# Mutating a minibinder against a pyrroline-5-carboxylate reductase dimerization domain-containing protein

The target was a pyrroline-5-carboxylate reductase dimerization domain-containing protein from Roseobacteraceae, possibly a single domain of it.

Target sequence: MAITRAMPNTPALLGLGATGLYVNDHATGAQRAAAKAIIETFGICVAVESENLLDAVTAVSGSGPAYYFLMIEEMICAGTALGLTPKDAKALTLQTALGATTMATQGDADSPENLRARVTSPNGTTHAAIVSMQENGFGGVIAKAMTVCRDRAVELGKE

Its site was largely nonpolar. Ala12, Leu13 and Leu14 formed one helical patch, while another helical stretch presented Gln31, Ala34, Ala35, Ile38, Thr41 and Phe42. The backbone around Ala2 and Thr4 offered hydrogen-bonding partners.

Starting binder, 89 residues: GSYESLKKFKEKAKEALKELFKNSNDEKSFKDAYKFIQLMFIDQLSFLQPIVSSDDDEEMEELVEEFKEFYEVLRDAYEELNKRYKEIF

Co-folded model of the target and the binder:
């Protein structure tokens, strides 16, 4: 019996979804193509090789919009603390998030690492900010949060 | 079967969406409308498995097209709700 499971996310309602799709090895080529076509209606489809990887998908794209909303919230707050009005900090933050992610998702886009390097001059303002983020453990914060999210998805799948 | 169930779901949902827009005029009703559309999308996605399990490929492909048509109704409703929210607030 062919079995499908999908892990969608809320931007799907804008056609900007990122959905993980698991299809077991009993599915025919036509069934796999139909599942993919359904998912691609509302965004991108990322096929995963095992059902348990859908919990990792949850940590990345299922809950991922909330991570971005929190990042946006914190940048607006910090920009306001630096002297911008809340309105201006919000406009600058939202447009910058859109611009940077659009650059990263273009078909022939360079890696996020290389894109970041291109806008980071040696000893410049961006360099100082990135070093500060790295020295304060930004990577570890992200990794821990996503691991907690994945583990919680595993727990909920057992109930 | 699954084709009949999806088609009925689609028609009932279209009528419910019309009523939803008539009543969306304050912050709470917009919040409820957004939630309703999100729940409808989740309900629609529950048809993924029945569609894939169709008896033959031709019926399966027809159901894929019905799914796509209904998704467009939900997307258009979501976009219209956003437009109305922006006009009021």
């Amino acid at each position: 019996m062919a079995i499908t499971r999908a892990m969608p996310n809320t931007p799907a309602l804008l056609g900007l979804g990122a959905t993980g799709l698991y299809v077991n090895d009993h599915a025919t080529g036509a069934q796999r193509a139909a599942a993919k076509a359904i998912i691609e209606t509302f965004g991108i489809c990322v096929a995963v090789e095992s059902e348990n990887l859908l919990d990792a998908v949850t940590a990345v794209s299922g809950s991922g919009p909330a991570y971005y909303f929190l990042m946006i919230e914190e940048m607006i707050c910090a920009g306001t603390a630096l002297g911008l009005t809340p309105k201006d900090a919000k406009a600058l933050t939202l447009q910058t998030a859109l611009g940077a992610t659009t650059m990263a998702t273009q078909g022939d886009a360079d890696s996020p690492e290389n894109l970041r390097a291109r806008v980071t001059s040696p000893n410049g303002t961006t360099h100082a900010a990135i070093v500060s983020m790295q020295e304060n453990g930004f990577g570890g914060v992200i990794a821990k949060a996503m691991t907690v999210c994945r583990d919680r998805a595993v727990e909920l799948g057992k109930e | 079967g699954s084709y009949e169930s999806l088609k009925k779901f689609k028609e009932k949902a279209k009528e419910a969406l019309k009523e939803l827009f008539k009543n969306s005029n304050d912050e709470k009703s917009f919040k409820d409308a957004y939630k309703f559309i999100q729940l409808m999308f989740i309900d629609q996605l529950s048809f993924l498995q029945p569609i894939v399990s169709s008896d033959d490929d031709e019926e399966m492909e027809e159901l894929v097209e019905e799914f796509k048509e209904f998704y467009e109704v939900l997307r258009d409703a979501y976009e219209e709700l956003n437009k109305r929210y922006k006009e009021i607030f």

From binder helix 2, Phe41, Leu45, Leu48 and Val52 lay along this site, and Gln49 hydrogen-bonded to target Ala2 and Thr4. Helix 3 contributed contacts that included those of Met60, Val64, Phe67 and Tyr71. All structures and outcomes here were computed predictions, untested by experiment. Each variant was built on and compared with the baseline, the best design up to that point.

## Leu48→Gln/Asp57→Tyr/Lys68→Leu/Tyr71→Ile

In predicted binding, the Leu48→Gln/Asp57→Tyr/Lys68→Leu/Tyr71→Ile variant was severely impaired. It could not be placed reliably on the target. Binder Leu48 had rested against target Thr4, Ala35 and Ile38, and Tyr71 had hydrogen-bonded to the target backbone at Ala12 and Gly15. Introducing an amide into the first contact and removing the hydroxyl from the second were both plausible costs.

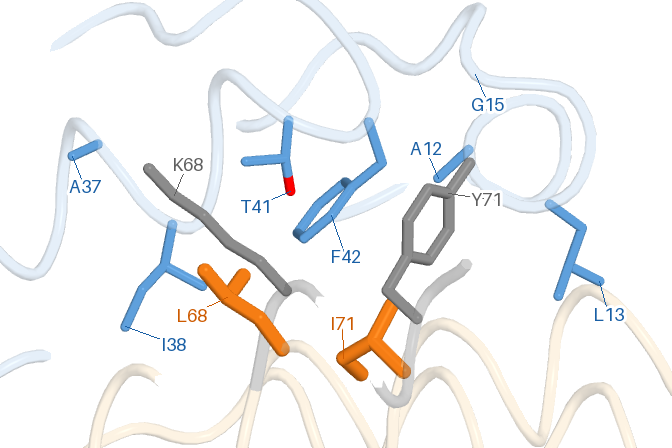
Tyr71→Ile and Lys68→Leu near target Ala12, Gly15, Thr41 and Phe42, with old side chains gray, new ones orange and target residues blue. Throughout, dashed lines are the polar contacts of just the one model drawn; some don't hold up in repeat predictions, and the text doesn't count them.

## Leu17→Ile/Leu39→Lys/Glu72→Phe

Here Leu17→Ile/Leu39→Lys/Glu72→Phe raised predicted binding, and the variant became the baseline. Binder Glu72 had made no lasting contact, whereas Phe72 lay against target Thr41, whose methyl group can pack with a ring. This may have extended the interface, although binder positions 17 and 39, without steady target contacts, could have helped indirectly.

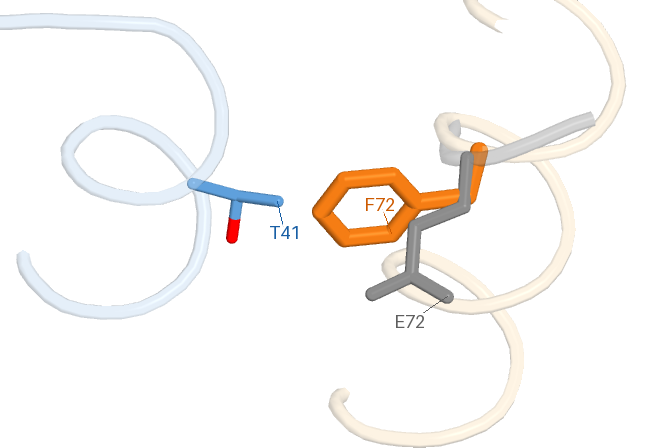
Glu72→Phe beside target Thr41.

## Val52→Ala/Met60→Leu/Tyr71→Asn/Arg75→Leu

For Val52→Ala/Met60→Leu/Tyr71→Asn/Arg75→Leu, the modelled interface bound far worse. Binder Ala52 lost packing against target Gln31 and Ala35, while Leu60 kept methionine's partners. Asn71 hydrogen-bonded to target Ile38 and Thr41 instead of Ala12 and Gly15, and Leu75 exchanged a bond to the target Leu14 backbone for packing on Leu13. The new contacts apparently could not replace the old.

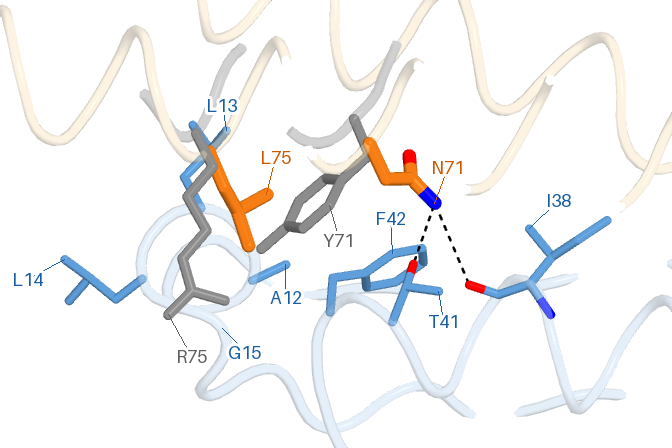
Tyr71→Asn and Arg75→Leu with target Ala12 to Gly15, Ile38 and Thr41.

## Phe41→Tyr/Val52→Ala/Tyr71→Ile

Phe41→Tyr/Val52→Ala/Tyr71→Ile gave a much worse predicted binder. Binder Tyr41 retained the old ring's partners and added target Pro8. However, Ala52 kept only its backbone hydrogen bond to target Gln31, and Ile71 only its packing against target Phe42. Shortening these side chains probably loosened both helices' hold.

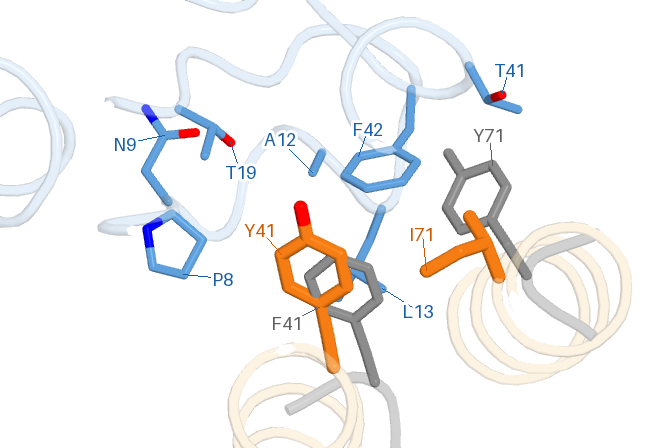
Phe41→Tyr and Tyr71→Ile with target Pro8, Ala12, Leu13 and Phe42.

## Val52→Ile/Phe67→Ala/Arg75→Gln

For Val52→Ile/Phe67→Ala/Arg75→Gln, the computed verdict was far worse. No dependable binding arrangement emerged. Binder Phe67 had covered target Ile38 and Phe42, a surface that alanine's methyl group could hardly span. The shorter Gln75 may also have failed to reach the target Leu14 backbone, and Ile52 added bulk where valine already fitted.

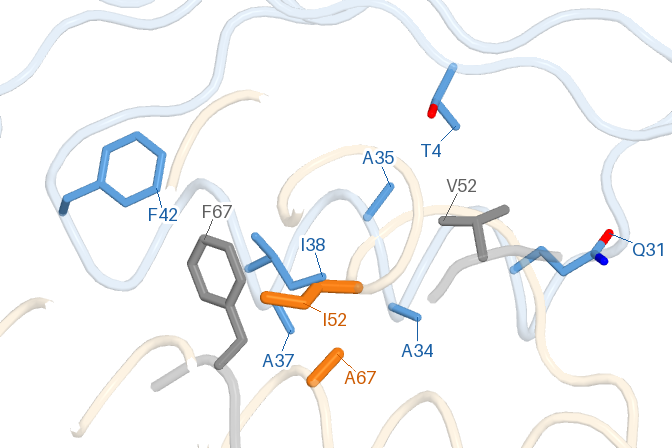
Val52→Ile and Phe67→Ala laid onto the earlier design's pose, near target Thr4, Gln31, Ile38 and Phe42.

## Leu48→Asn/Asp57→Thr/Phe67→Val/Phe72→His

Carrying Leu48→Asn/Asp57→Thr/Phe67→Val/Phe72→His, the binder was predicted to bind far more weakly than the baseline. It shifted on the target, and Gln49 lost its hydrogen bonds. Asn48 left leucine's nonpolar patch and merely grazed target Arg5, Val67 held target Ile38 but not Phe42, and His72 scarcely reached target Thr41. Thr57 had no stable partner. Reduced hydrophobic packing seemed the likeliest cause.

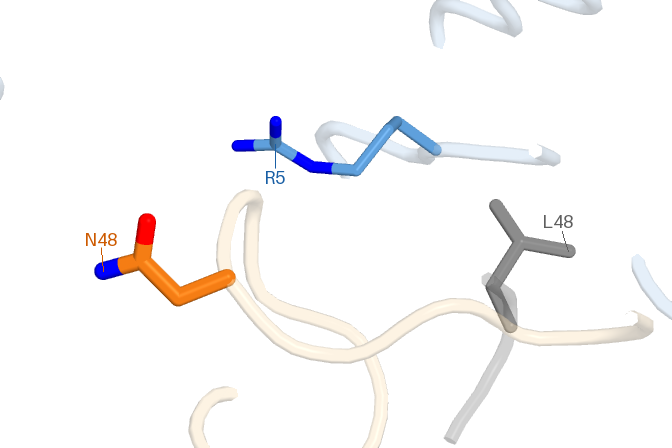
Leu48→Asn near target Arg5, with the old binder laid onto the new pose.

## Ile37→Tyr/Lys68→Glu/Tyr71→Phe/Asn82→Ala

In modelled binding, Ile37→Tyr/Lys68→Glu/Tyr71→Phe/Asn82→Ala was greatly impaired. The complex was too uncertain to assign new contacts. Binder Phe71 lacked tyrosine's hydrogen-bonding hydroxyl, Tyr37 enlarged a side chain that had met target Leu13, and Glu68 reversed a charge beside target Thr41. Any of these could have mattered, whereas Asn82 had only brushed target Leu14.

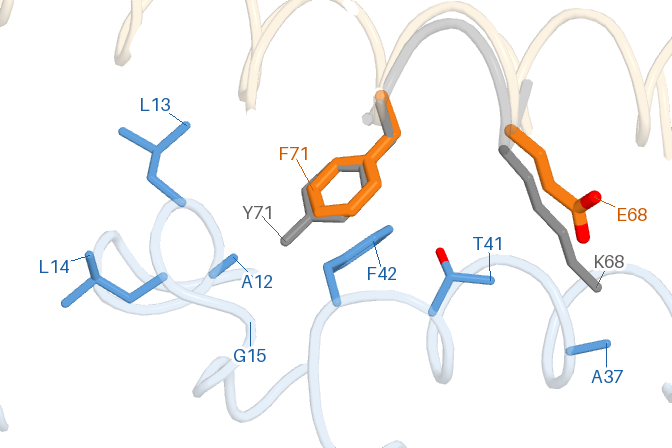
Tyr71→Phe and Lys68→Glu with target Ala12, Gly15, Thr41 and Phe42.

## Val64→Lys/Phe67→Val/Lys68→His

Here Val64→Lys/Phe67→Val/Lys68→His sharply lowered expected binding. The binder found no convincing placement. Its Val64 and Phe67 had both contacted target Ile38, so adding a charge at one and shrinking the other may have spoiled a shared nonpolar contact. The effect of His68 could not be separated.

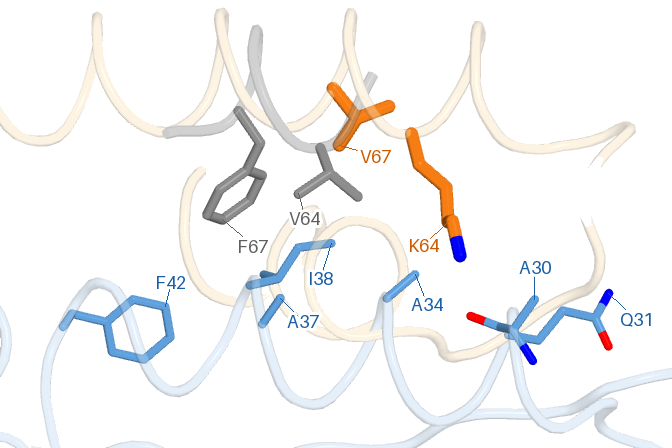
Phe67→Val and Val64→Lys laid onto the earlier design's pose, near target Ala34, Ile38 and Phe42.

## Ser5→Glu/Ile51→Val/Met60→Arg/Phe67→Ile

For Ser5→Glu/Ile51→Val/Met60→Arg/Phe67→Ile, the interface was predicted to bind better, and all four mutations entered the baseline. Binder Val51 touched target Ala34 as well as Ile38. Arg60 packed against target Gln31 and Ala34, presumably through its aliphatic stem, and Ile67 retained target Ile38 while releasing Phe42. Glu5 made no steady contact.

Elsewhere, binder Gln38 gained target Thr10, and Phe41 and Ile42 gained target Pro8, while some contacts with target Thr4 and Ala35 disappeared. The benefit may therefore have come from repacking across the interface.

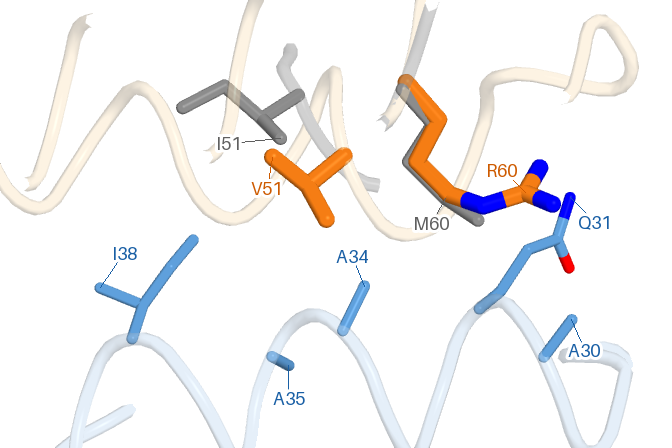
Met60→Arg and Ile51→Val with target Gln31, Ala34 and Ile38.

## Glu27→Lys/Ala33→Leu/Gln38→Glu

Glu27→Lys/Ala33→Leu/Gln38→Glu gave essentially no change in predicted binding and was not retained. Binder positions 27 and 33 stayed off the interface. Glu38, similar in shape to glutamine, kept target Thr10 and added Leu13 without evident benefit.

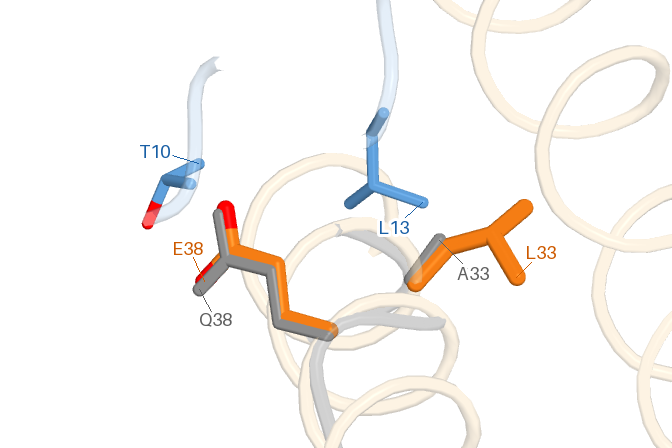
Gln38→Glu and Ala33→Leu with target Thr10 and Leu13.

## Ser54→Thr/Tyr71→Trp/Leu74→Tyr

For Ser54→Thr/Tyr71→Trp/Leu74→Tyr, the prediction was weaker binding. Binder Thr54 and Tyr74 contacted the target much as their predecessors had. Trp71 preserved the hydrogen bond to target Ala12 but only packed against Gly15, and binder Arg75 lost its bond to target Leu14. The larger indole perhaps matched this stretch of backbone less well.

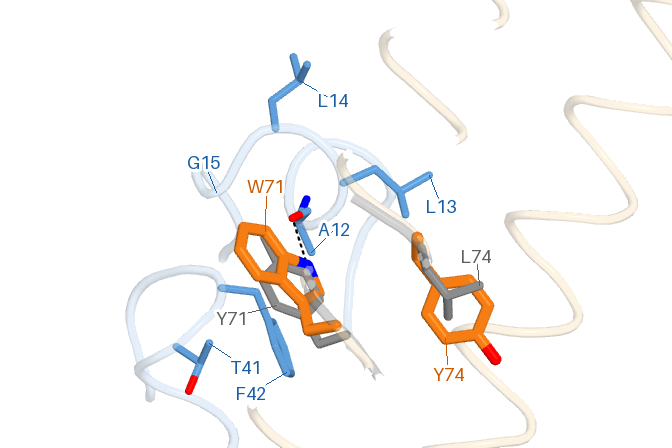
Tyr71→Trp and Leu74→Tyr with target Ala12 to Gly15, Thr41 and Phe42.

## Ile37→Val/Val52→Ile/Ser54→Asp

Carrying Ile37→Val/Val52→Ile/Ser54→Asp, the binder fell far below the baseline in computed binding. The mutated positions all kept their partners, including target Leu13 for Val37 and target Gln31 for Ile52 and Asp54. Binder Arg75 lost its hydrogen bond to target Leu14, but the contacts did not explain so large a decline.

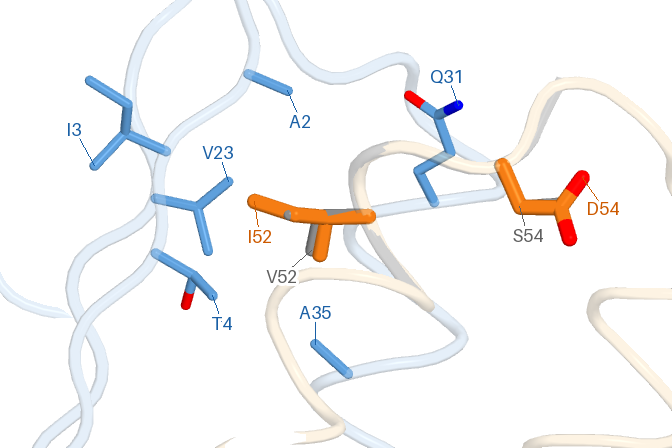
Val52→Ile and Ser54→Asp with target Ala2, Thr4 and Gln31.

## Asn25→Ser/Asp26→Thr/Gln38→Glu/Ile42→Leu

In predicted binding, Asn25→Ser/Asp26→Thr/Gln38→Glu/Ile42→Leu was about unchanged, so the baseline stood. Binder loop positions 25 and 26 made no persistent contact, and Leu42 took over isoleucine's packing against target Pro8. Glu38 hydrogen-bonded to target Thr10, a gain possibly offset by the cost of stripping water from a carboxylate.

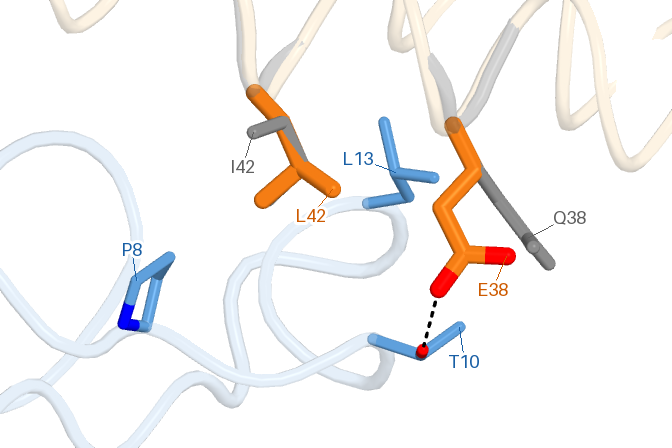
Gln38→Glu and Ile42→Leu with target Pro8, Thr10 and Leu13.

## Ile37→Ala/Phe41→Leu/Gln49→Asp/Tyr71→Phe

Here Ile37→Ala/Phe41→Leu/Gln49→Asp/Tyr71→Phe greatly lowered modelled binding. Binder Ala37 hardly reached target Leu13, and Leu41 lost target Pro8 and Phe42. Asp49 bonded to target Thr4 but no longer to Ala2. Phe71 retained only target Phe42, consistent with the tyrosine hydroxyl having anchored the ring, although the losses were probably cumulative.

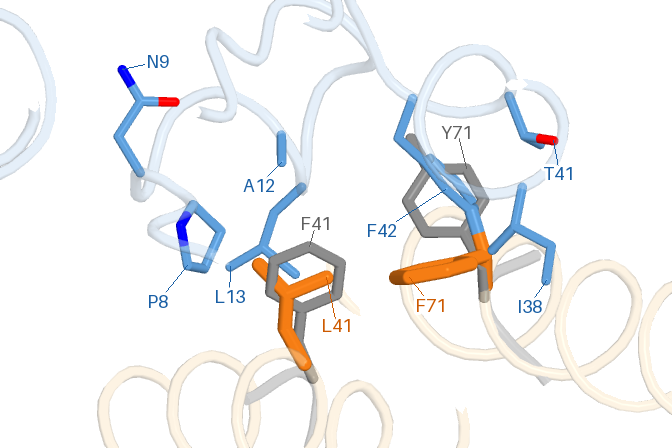
Tyr71→Phe and Phe41→Leu with target Pro8, Ala12, Leu13 and Phe42.

## Ile37→His/Leu45→Val/Leu48→Tyr/Arg75→Gln

For Ile37→His/Leu45→Val/Leu48→Tyr/Arg75→Gln, the interface was expected to bind far worse. No trustworthy complex was obtained. Binder Leu45 had fitted against target Pro8 and Phe42, and Leu48 against target Ala35 and Ile38, so shrinking one and enlarging the other may have disrupted the fit. His37 and Gln75 also put contacts with target Leu13 and Leu14 at risk.

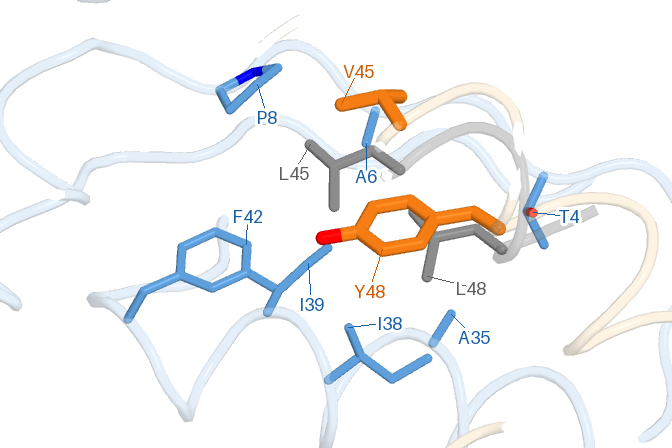
Leu48→Tyr and Leu45→Val with target Pro8, Ala35, Ile38 and Phe42.

## The resulting design and the target's preferences

The best design overall combined Leu17→Ile/Leu39→Lys/Glu72→Phe with Ser5→Glu/Ile51→Val/Met60→Arg/Phe67→Ile, and its interface was predicted with confidence.

Final sequence: GSYEELKKFKEKAKEAIKELFKNSNDEKSFKDAYKFIQKMFIDQLSFLQPVVSSDDDEEREELVEEIKEFYFVLRDAYEELNKRYKEIF

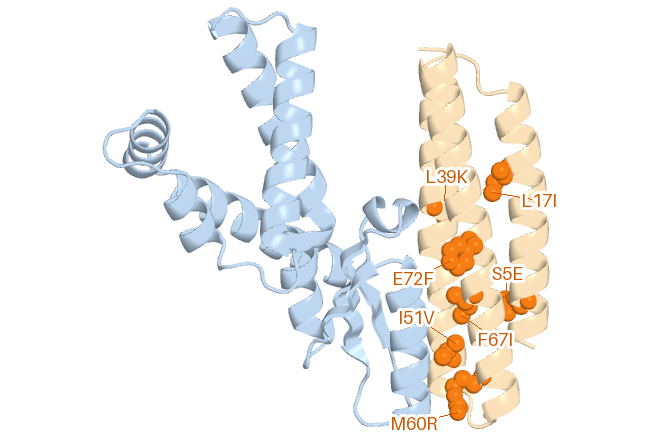
The final complex, with the target pale blue, the binder pale orange and side chains differing from the start as orange spheres.

Because mutations always came in groups, preferences at single positions remained inferences. The predictions favored a hydrophobic binder face, with Ile37 and Tyr78 on target Leu13, Phe41 and Leu45 over target Pro8 and Phe42, and Leu48, Val51, Val64 and Ile67 around target Ile38. Binder Phe72 extended this face over target Thr41.

They also favored hydrogen bonds to the target backbone, from binder Gln49 to Ala2 and Thr4, from binder Arg75 to Leu14, and from binder Tyr71 to Ala12 and Gly15. Tyrosine supplied both a ring and a hydroxyl, and every variant replacing it fared worse.

Binder position 38 tolerated glutamate, and position 42 leucine. The predictions argued against polar or aromatic replacements for Leu48, alanine or isoleucine in place of Val52, lysine at position 64, side chains smaller than isoleucine at position 67, and giving up Ile37, Tyr71 or Arg75.